Designing a minibinder for a Hyphomicrobiales response regulator

Target, a response regulator from Hyphomicrobiales: MKRILVVEDEPLIAMEVESILEDGGHVVVGVARDADAAFAMAEREKPDAATMDIDLARKTSGLDAAERLYRRLGVRSVFVSSRIDARVIAAAADFEPLGFVSKPPWKTELLAALRKLE

Starting binder: SALERLLYLLTERNPRARALFEEFRKKEQNYRSTVDFIKYLLNNVDLDPRTRRRFRRLLGYVKVMAYRRGQYSAEEDSDEYVDIFLRWISQ

In silico complex, binder last:
């Protein structure tokens, strides 16, 4: 069981990710729609990890949020993206990513990435 | 679609709900028919509390979407879950 922050602007995807995480035995401590909300929630809730939608309003915004969580709070992220390619992987490399999951988020992929926290 | 995937996920553990979902997905779908489907499940299927909570939250979302497309009016239903969802999307 880990405490997870979900960072996702699309309500249906956020509900889907929440459901997957809860079914995997995790606790969702919050759902943030942007980088500032994500940081504020992480600072307050001190999650073990985050799921991070790179495709928020802007790709830089999601990567920027993950960088802040990692460098400021030590919170690592599982990145969720509509496309996972070398540019996405390279952009996130310095933030100790737990993994990369394509949209739509498959239960097995998402939960497997979080096992790195064990 | 994301909505269809979520409905599939939420009906996974209840055989009656899954059977009703499979019949629902055979028909033409829009936000209004999805509202009707979720309301039917909530009123007629013995869902565990977690699944029931998830469907109530989803119902709020789908009502707002149906309302925005002119497929639904606030007069037809309680606005409790709509208010909760609207607060979430506004902050």
């Amino acid at each position: 069981m880990k405490r997870i922050l979900v960072v996702e602007d699309e309500p249906l995807i956020a509900m889907e990710v929440e459901s997957i995480l809860e079914d995997g035995g995790h606790v969702v401590v919050g759902v943030a729609r942007d980088a500032d909300a994500a940081f504020a929630m992480a600072e307050r809730e001190k999650p073990d990890a985050a799921t991070m939608d790179i495709d928020l309003a802007r790709k830089t915004s999601g990567l920027d949020a993950a960088e802040r969580l990692y460098r400021r709070l030590g919170v690592r992220s599982v990145f969720v993206s509509s496309r996972i390619d070398a540019r996405v992987i390279a952009a996130a490399a310095d933030f100790e990513p737990l993994g990369f999951v394509s949209k739509p988020p498959w239960k097995t992929e998402l939960l497997a990435a979080l096992r790195k926290l064990e | 679609s994301a909505l269809e995937r979520l409905l599939y996920l939420l009906t996974e553990r209840n055989p009656r709900a899954r059977a009703l979902f499979e019949e629902f997905r055979k028909k033409e779908q829009n936000y209004r028919s999805t509202v009707d489907f979720i309301k039917y499940l909530l009123n007629n299927v013995d869902l565990d509390p977690r699944t029931r909570r998830r469907f109530r939250r989803l119902l709020g979302y789908v009502k707002v979407m149906a309302y925005r497309r002119g497929q639904y009016s606030a007069e037809e239903d309680s606005d409790e879950y709509v208010d909760i969802f609207l607060r979430w999307i506004s902050q």

All structures and binding effects described here are computed, not observed in experiments.

Round 1. Problem: Is the binder predicted to be stronger or weaker after mutating leucine 58 to phenylalanine in helix 4 and phenylalanine 85 to isoleucine in helix 5? Solution: Far weaker than the starting design, which remains the reference, or best so far. Both original residues pack against target Met15, and the variant has no reliable docking position. Swapping bulk around Met15 may spoil the fit, even with hydrophobic replacements.

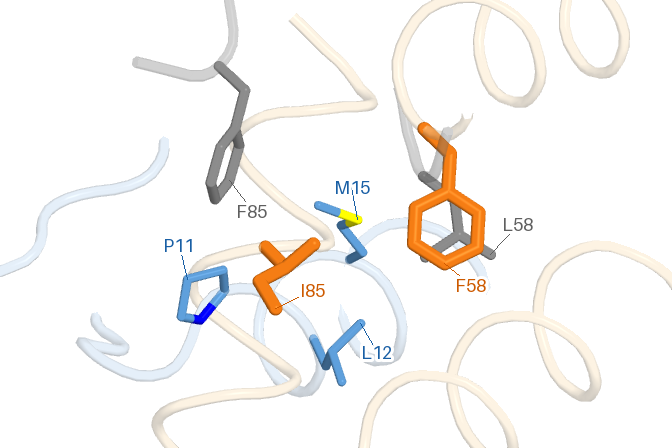
Binder leucine 58 to phenylalanine and phenylalanine 85 to isoleucine, overlaid on the earlier pose near Pro11, Leu12 and Met15, with old side chains gray, new ones orange and target residues blue. These views use one predicted model apiece and draw its polar contacts as dashes; the text counts only contacts that most of the models share.

Round 2. Problem: Does arginine 50 to glutamine, in binder helix 4, lose or gain predicted affinity? Solution: It loses heavily and is dropped. Arg50 only grazes target Glu22 and Asp23, yet no convincing complex emerges without it. Its positive charge may matter near these acids even without close contact.

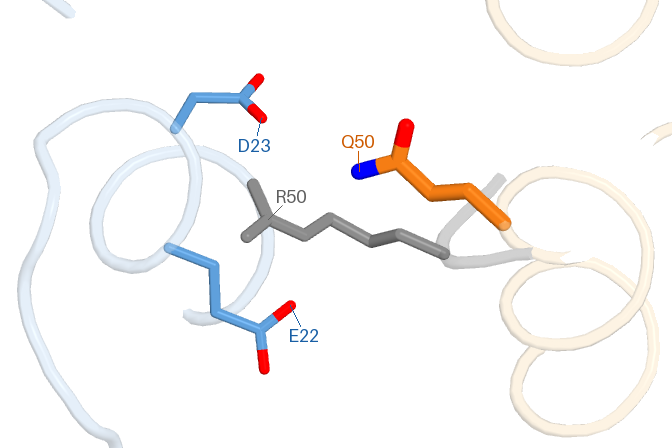
Arginine 50 to glutamine, with target Glu22 and Asp23.

Round 3. Problem: Would you call arginine 57 to lysine, in binder helix 4, a gain or a loss for predicted binding? Solution: Seemingly a gain, and it becomes the reference. Lysine keeps the salt bridge to target Glu18 and adds packing against Met15, while binder Leu9 now meets target Glu16. The slimmer side chain may fit better while supplying the same charge.

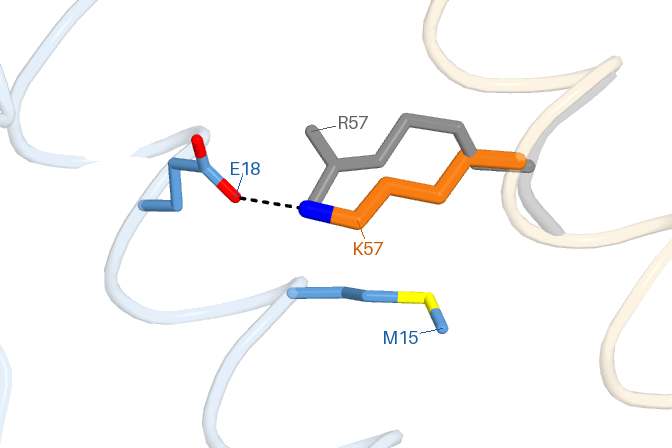
Arginine 57 to lysine, with target Met15 and Glu18.

Round 4. Problem: Assess the likely effect on affinity of arginine 13 to lysine, in a binder loop, with tyrosine 61 to phenylalanine in helix 4. Solution: A large predicted loss, so neither is kept. Arg13 has no lasting target contact, whereas Tyr61 rests against target Pro11, Leu12 and Met15. The variant's placement is uncertain. Losing the tyrosine hydroxyl is a possible cause, though the contacts show no hydrogen bond from it.

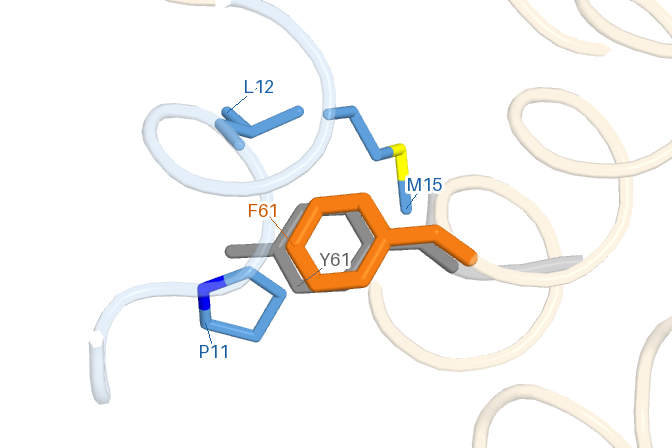
Tyrosine 61 to phenylalanine, with target Pro11, Leu12 and Met15.

Round 5. Problem: Is the binder stronger or weaker with arginine 5 to glutamate and leucine 10 to tyrosine, both in helix 1? Solution: Far weaker in prediction, and the reference stands. Arg5 pairs with target Glu16 and packs against Pro104, while Leu10 brushes Ser19. The variant finds no dependable pose. Glutamate could repel Glu16, and the larger tyrosine could crowd the interface.

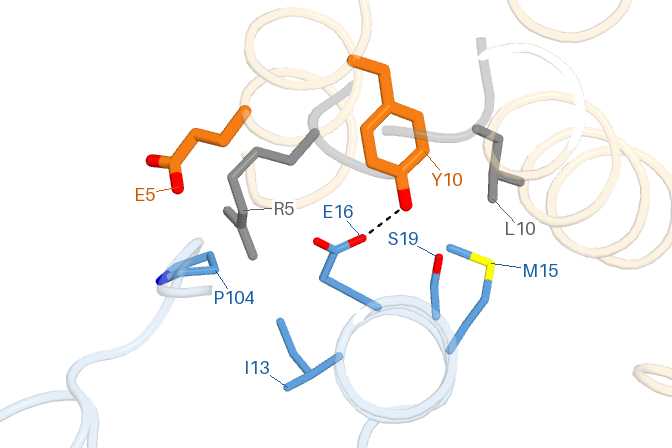
Arginine 5 to glutamate and leucine 10 to tyrosine, with target Glu16, Ser19 and Pro104.

Round 6. Problem: Does the binder lose or gain affinity when arginine 13 to lysine is paired with arginine 69 to alanine in helix 4? Solution: It gains predicted affinity, and both carry forward. Lys13 lightly touches target Asp23, position 69 makes no steady contact either way, and binder Glu12 recovers the starting design's salt bridge to target Lys107. Neither mutation can be credited alone, but the tolerance of Lys13 points to position 61 as the trouble in round 4.

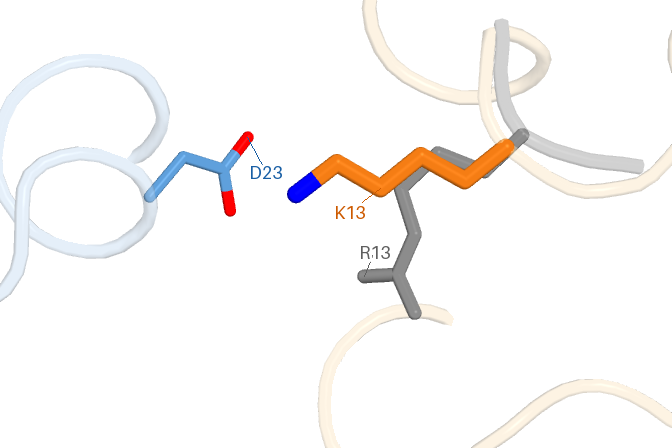
Arginine 13 to lysine, with target Asp23.

Round 7. Problem: In your view, is arginine 50 to valine a gain or a loss for binding? Solution: Seemingly a large loss in the model, and it is discarded. Arg50 now forms a salt bridge with target Asp23, which short, uncharged valine cannot replace. The binder shifts and picks up other contacts, but its Glu12 leaves target Lys107 and its Arg54 leaves target Ser19. Together with round 2, this suggests position 50 needs positive charge.

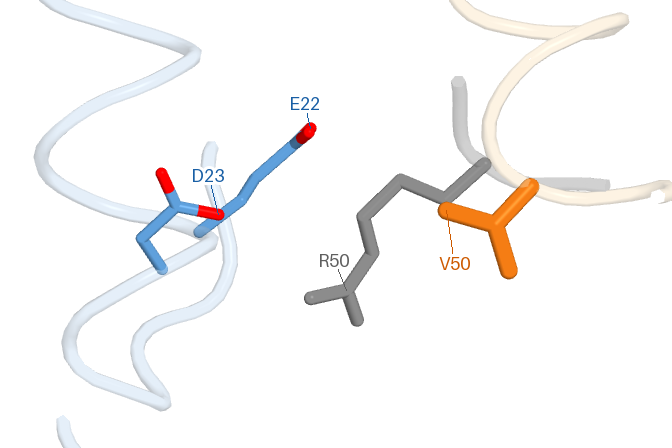
Arginine 50 to valine, with target Glu22 and Asp23.

Round 8. Problem: Assess whether leucine 3 to isoleucine in binder helix 1, with arginine 54 to isoleucine in helix 4, is likely to gain or lose affinity. Solution: It is predicted to lose a great deal, so the reference holds. Leu3 packs against target Leu12. Arg54 hydrogen-bonds to target Ser19 and forms salt bridges with Glu22 and Asp23, which isoleucine cannot do. That seems the likelier reason the variant has no credible pose, though the mutations are not separated.

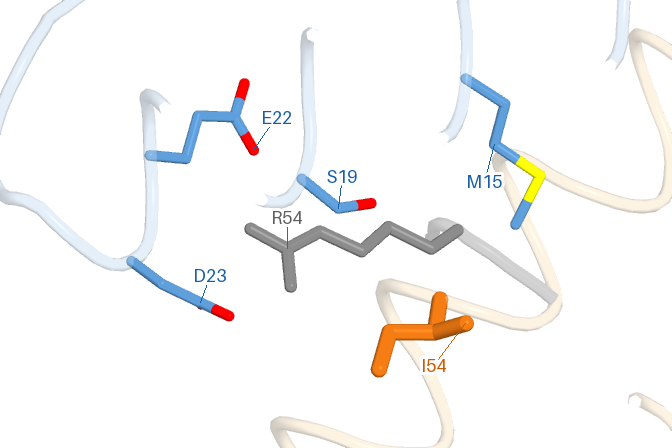
Arginine 54 to isoleucine, with target Ser19, Glu22 and Asp23.

Round 9. Problem: Does leucine 3 to phenylalanine make a stronger or weaker binder than the reference? Solution: Much weaker, by prediction, and Leu3 stays. The ring still packs against target Leu12, and binder Trp88 gains contact with target Asp9. These contacts do not explain the drop.

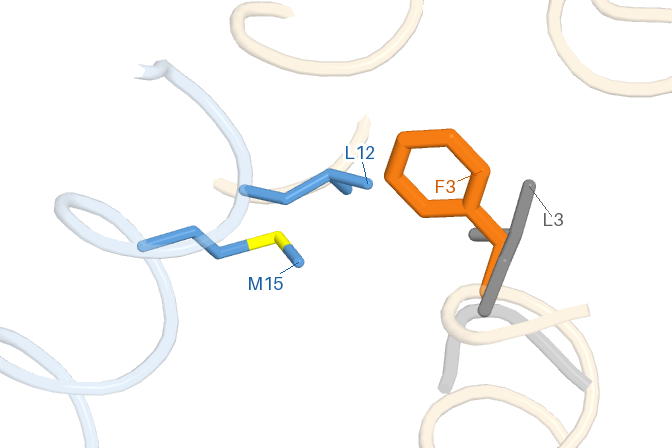
Leucine 3 to phenylalanine, with the old binder overlaid on the new pose near target Leu12 and Met15.

Round 10. Problem: Could you tell me whether valine 35 to alanine in binder helix 3, with isoleucine 89 to glutamine in helix 5, loses or gains affinity? Solution: It gains predicted affinity and becomes the reference. Position 35 has no steady target contact before or after. Gln89 gives up isoleucine's packing against target Pro11 and Arg33 but keeps the backbone hydrogen bond to Arg33. Binder Gln91 now settles against target Val31, so the pair may help the binder's tail seat itself.

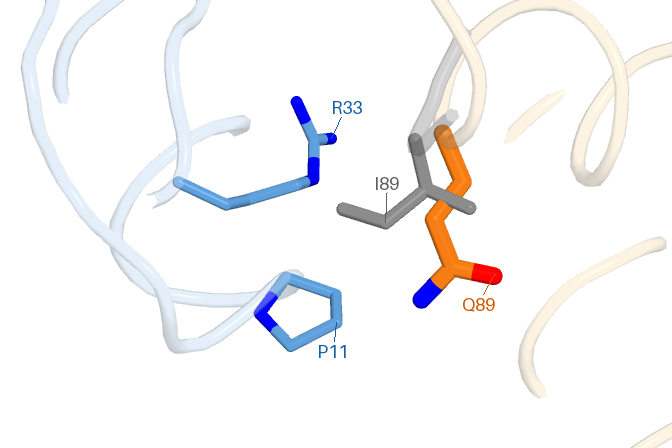
Isoleucine 89 to glutamine, with target Pro11 and Arg33.

Round 11. Problem: Are arginine 5 to asparagine and leucine 6 to proline, in binder helix 1, a gain or a loss together? Solution: A severe predicted loss, and both are dropped. Arg5 contacts target Glu16, Pro104 and the Pro105 backbone, while Leu6 packs against Met15 and Glu16. The variant cannot be placed with confidence. Asparagine lacks arginine's charge and reach, and proline may disrupt the helix.

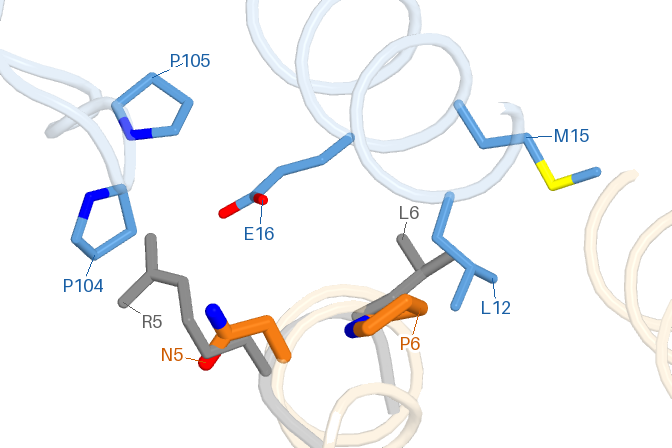
Arginine 5 to asparagine and leucine 6 to proline, overlaid on the earlier pose near target Met15, Glu16, Pro104 and Pro105.

Round 12. Problem: Assess the likely change in affinity from arginine 54 to glutamate with lysine 57 to methionine in the binder. Solution: Affinity is expected to fall sharply, so the reference stays. Glu54 replaces arginine's salt bridges with a like charge beside target Glu22. Met57 still packs against target Met15 but cannot pair with Glu18, and binder Gln91 leaves target Val31. This acidic face appears to need positive partners.

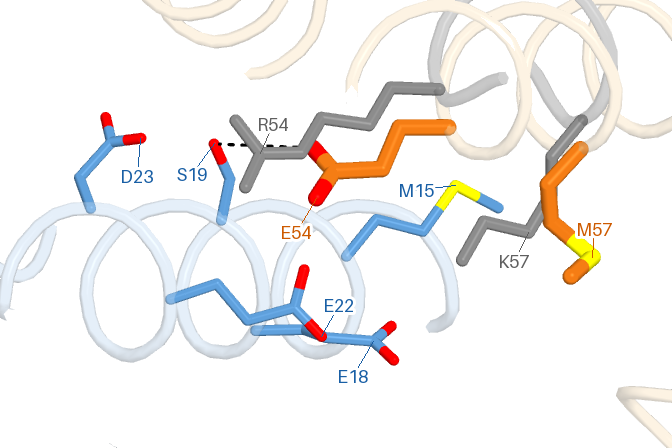
Arginine 54 to glutamate and lysine 57 to methionine, with target Met15, Glu18, Glu22 and Asp23.

Round 13. Problem: Is the binder stronger or weaker with lysine 57 to arginine and glutamine 89 to histidine? Solution: Neither; it is predicted to be on par with the reference, which stays. Arg57 keeps the contacts with target Met15 and Glu18. His89 adds packing against target Pro11 and Arg33 and further hydrogen bonding to Arg33, but binder Gln91 loses target Val31. These changes may cancel.

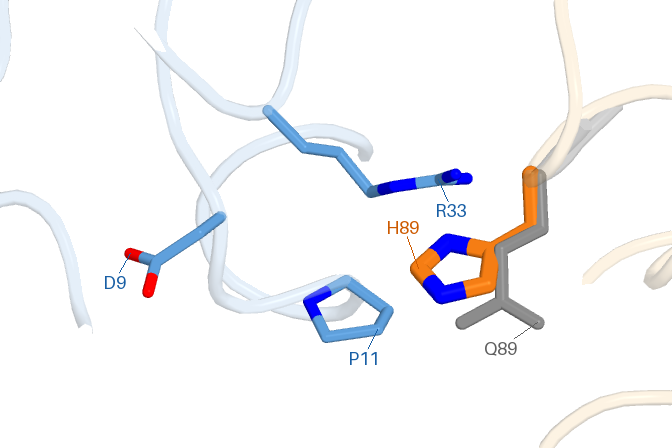
Glutamine 89 to histidine, with target Pro11 and Arg33.

Round 14. Problem: Does glutamate 12 to glutamine, in binder helix 1, lose or gain affinity? Solution: Neither, in the model, and Glu12 stays. The salt bridge to target Lys107 disappears, while binder Lys13 forms one with target Asp23. The new pairing may compensate, or the old one may contribute little.

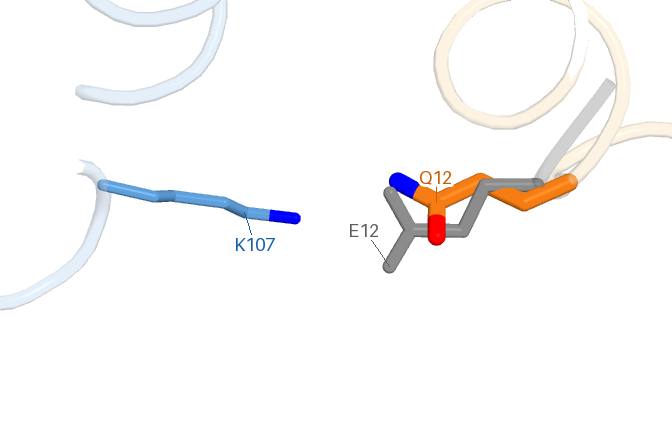
Glutamate 12 to glutamine, with target Lys107.

Round 15. Problem: Would you judge glutamine 89 to isoleucine a gain or a loss for binding? Solution: Seemingly a loss in predicted binding, and Gln89 stays. Isoleucine keeps the backbone hydrogen bond to target Arg33 and packs against it, but binder Gln91 comes away from target Val31. This lone reversal suggests glutamine contributes to the gain in round 10.

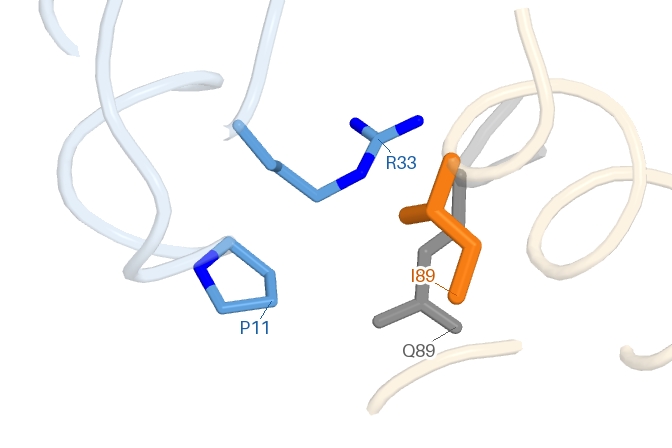
Glutamine 89 to isoleucine, with target Pro11 and Arg33.

Round 16. Problem: Assess whether phenylalanine 85 to tyrosine, in binder helix 5, is likely to gain or lose affinity. Solution: Likely neither; predicted affinity holds, and the reference is unchanged. Either ring packs against target Pro11 and Met15, so the hydroxyl seems tolerated. New contacts from binder Gln89 to target Arg33 and binder Gln91 to target Gly30 bring no clear benefit.

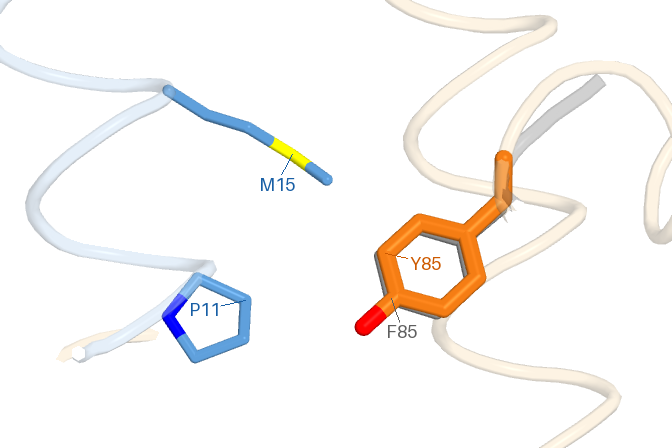
Phenylalanine 85 to tyrosine, with target Pro11 and Met15.

Round 17. Problem: Is the binder stronger or weaker with arginine 54 to glutamine and, at its tail, glutamine 91 to phenylalanine? Solution: Far weaker in prediction, and neither is kept. Gln54 hydrogen-bonds to target Glu22 but loses the salt bridges and the hold on Ser19. Phe91 trades target Val31 for Met41. Binder Lys13 pairs with target Asp23, but the links to target Lys107 and from binder Gln89 to Arg33 vanish. Polarity alone may not replace Arg54's charge, though Phe91 could share the blame.

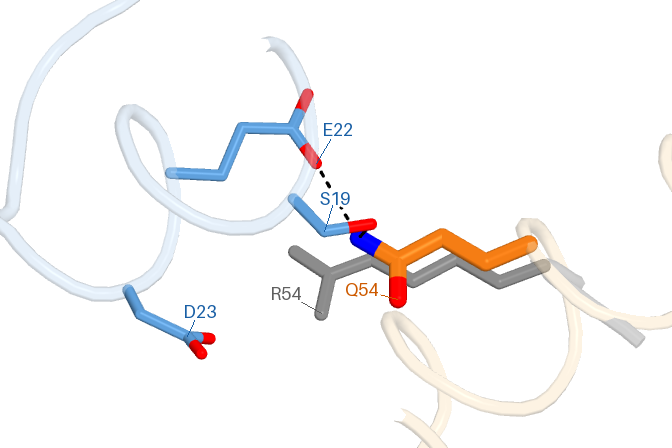
Arginine 54 to glutamine, with target Ser19, Glu22 and Asp23.

Round 18. Problem: Do tryptophan 88 to phenylalanine and glutamine 89 to phenylalanine, in binder helix 5, lose or gain affinity? Solution: They lose a great deal of predicted affinity and are dropped. Trp88 packs against target Pro11, Ala14, Met15, Val31 and Arg33 and hydrogen-bonds to Glu18, whereas Phe88 makes no lasting contact. Phe89 reaches Pro11 and Met15 but loses the bond to Arg33. Binder Lys57 and Gln91 also lose their packing. Tryptophan's broad ring and its NH group seem hard to replace.

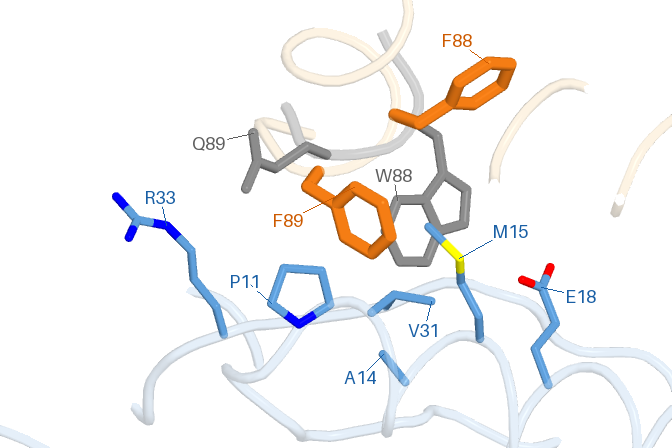
Tryptophan 88 and glutamine 89, each to phenylalanine, with target Pro11, Met15, Glu18, Val31 and Arg33.

The best design comes from round 10 and carries Lys13, Ala35, Lys57, Ala69 and Gln89. Its modelled interface is confident, and it is predicted to bind far better than the start.

Final binder: SALERLLYLLTEKNPRARALFEEFRKKEQNYRSTADFIKYLLNNVDLDPRTRRRFRKLLGYVKVMAYRAGQYSAEEDSDEYVDIFLRWQSQ

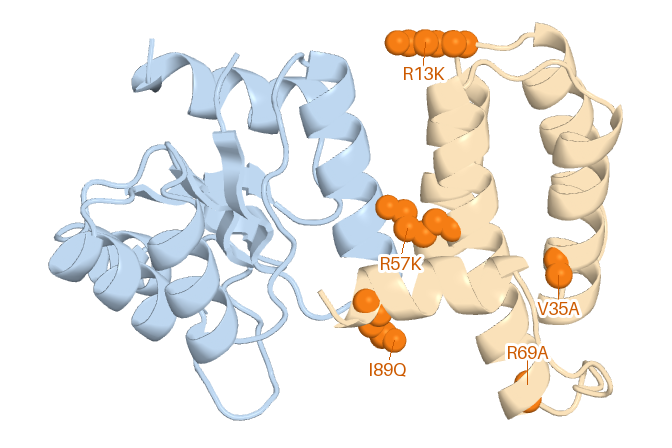
The final complex, with the target pale blue, the binder pale orange and the mutated side chains as orange spheres.

For this target, the predictions favor hydrophobic cover over Pro11, Leu12 and Met15, supplied by binder Leu3, Leu6, Leu58, Tyr61, Trp88 and phenylalanine or tyrosine at 85. They favor positive charge facing target Glu16, Glu18, Glu22 and Asp23, from binder Arg5, Arg50, Arg54 and Lys57. Near target Val31 and Arg33, they favor glutamine over isoleucine at binder position 89, with Gln91 resting on Val31. The salt bridge to target Lys107 looks optional. They disfavor neutralizing or reversing those positive charges, reshaping the hydrophobic side chains and putting proline in helix 1, although several of these warnings rest on paired mutations.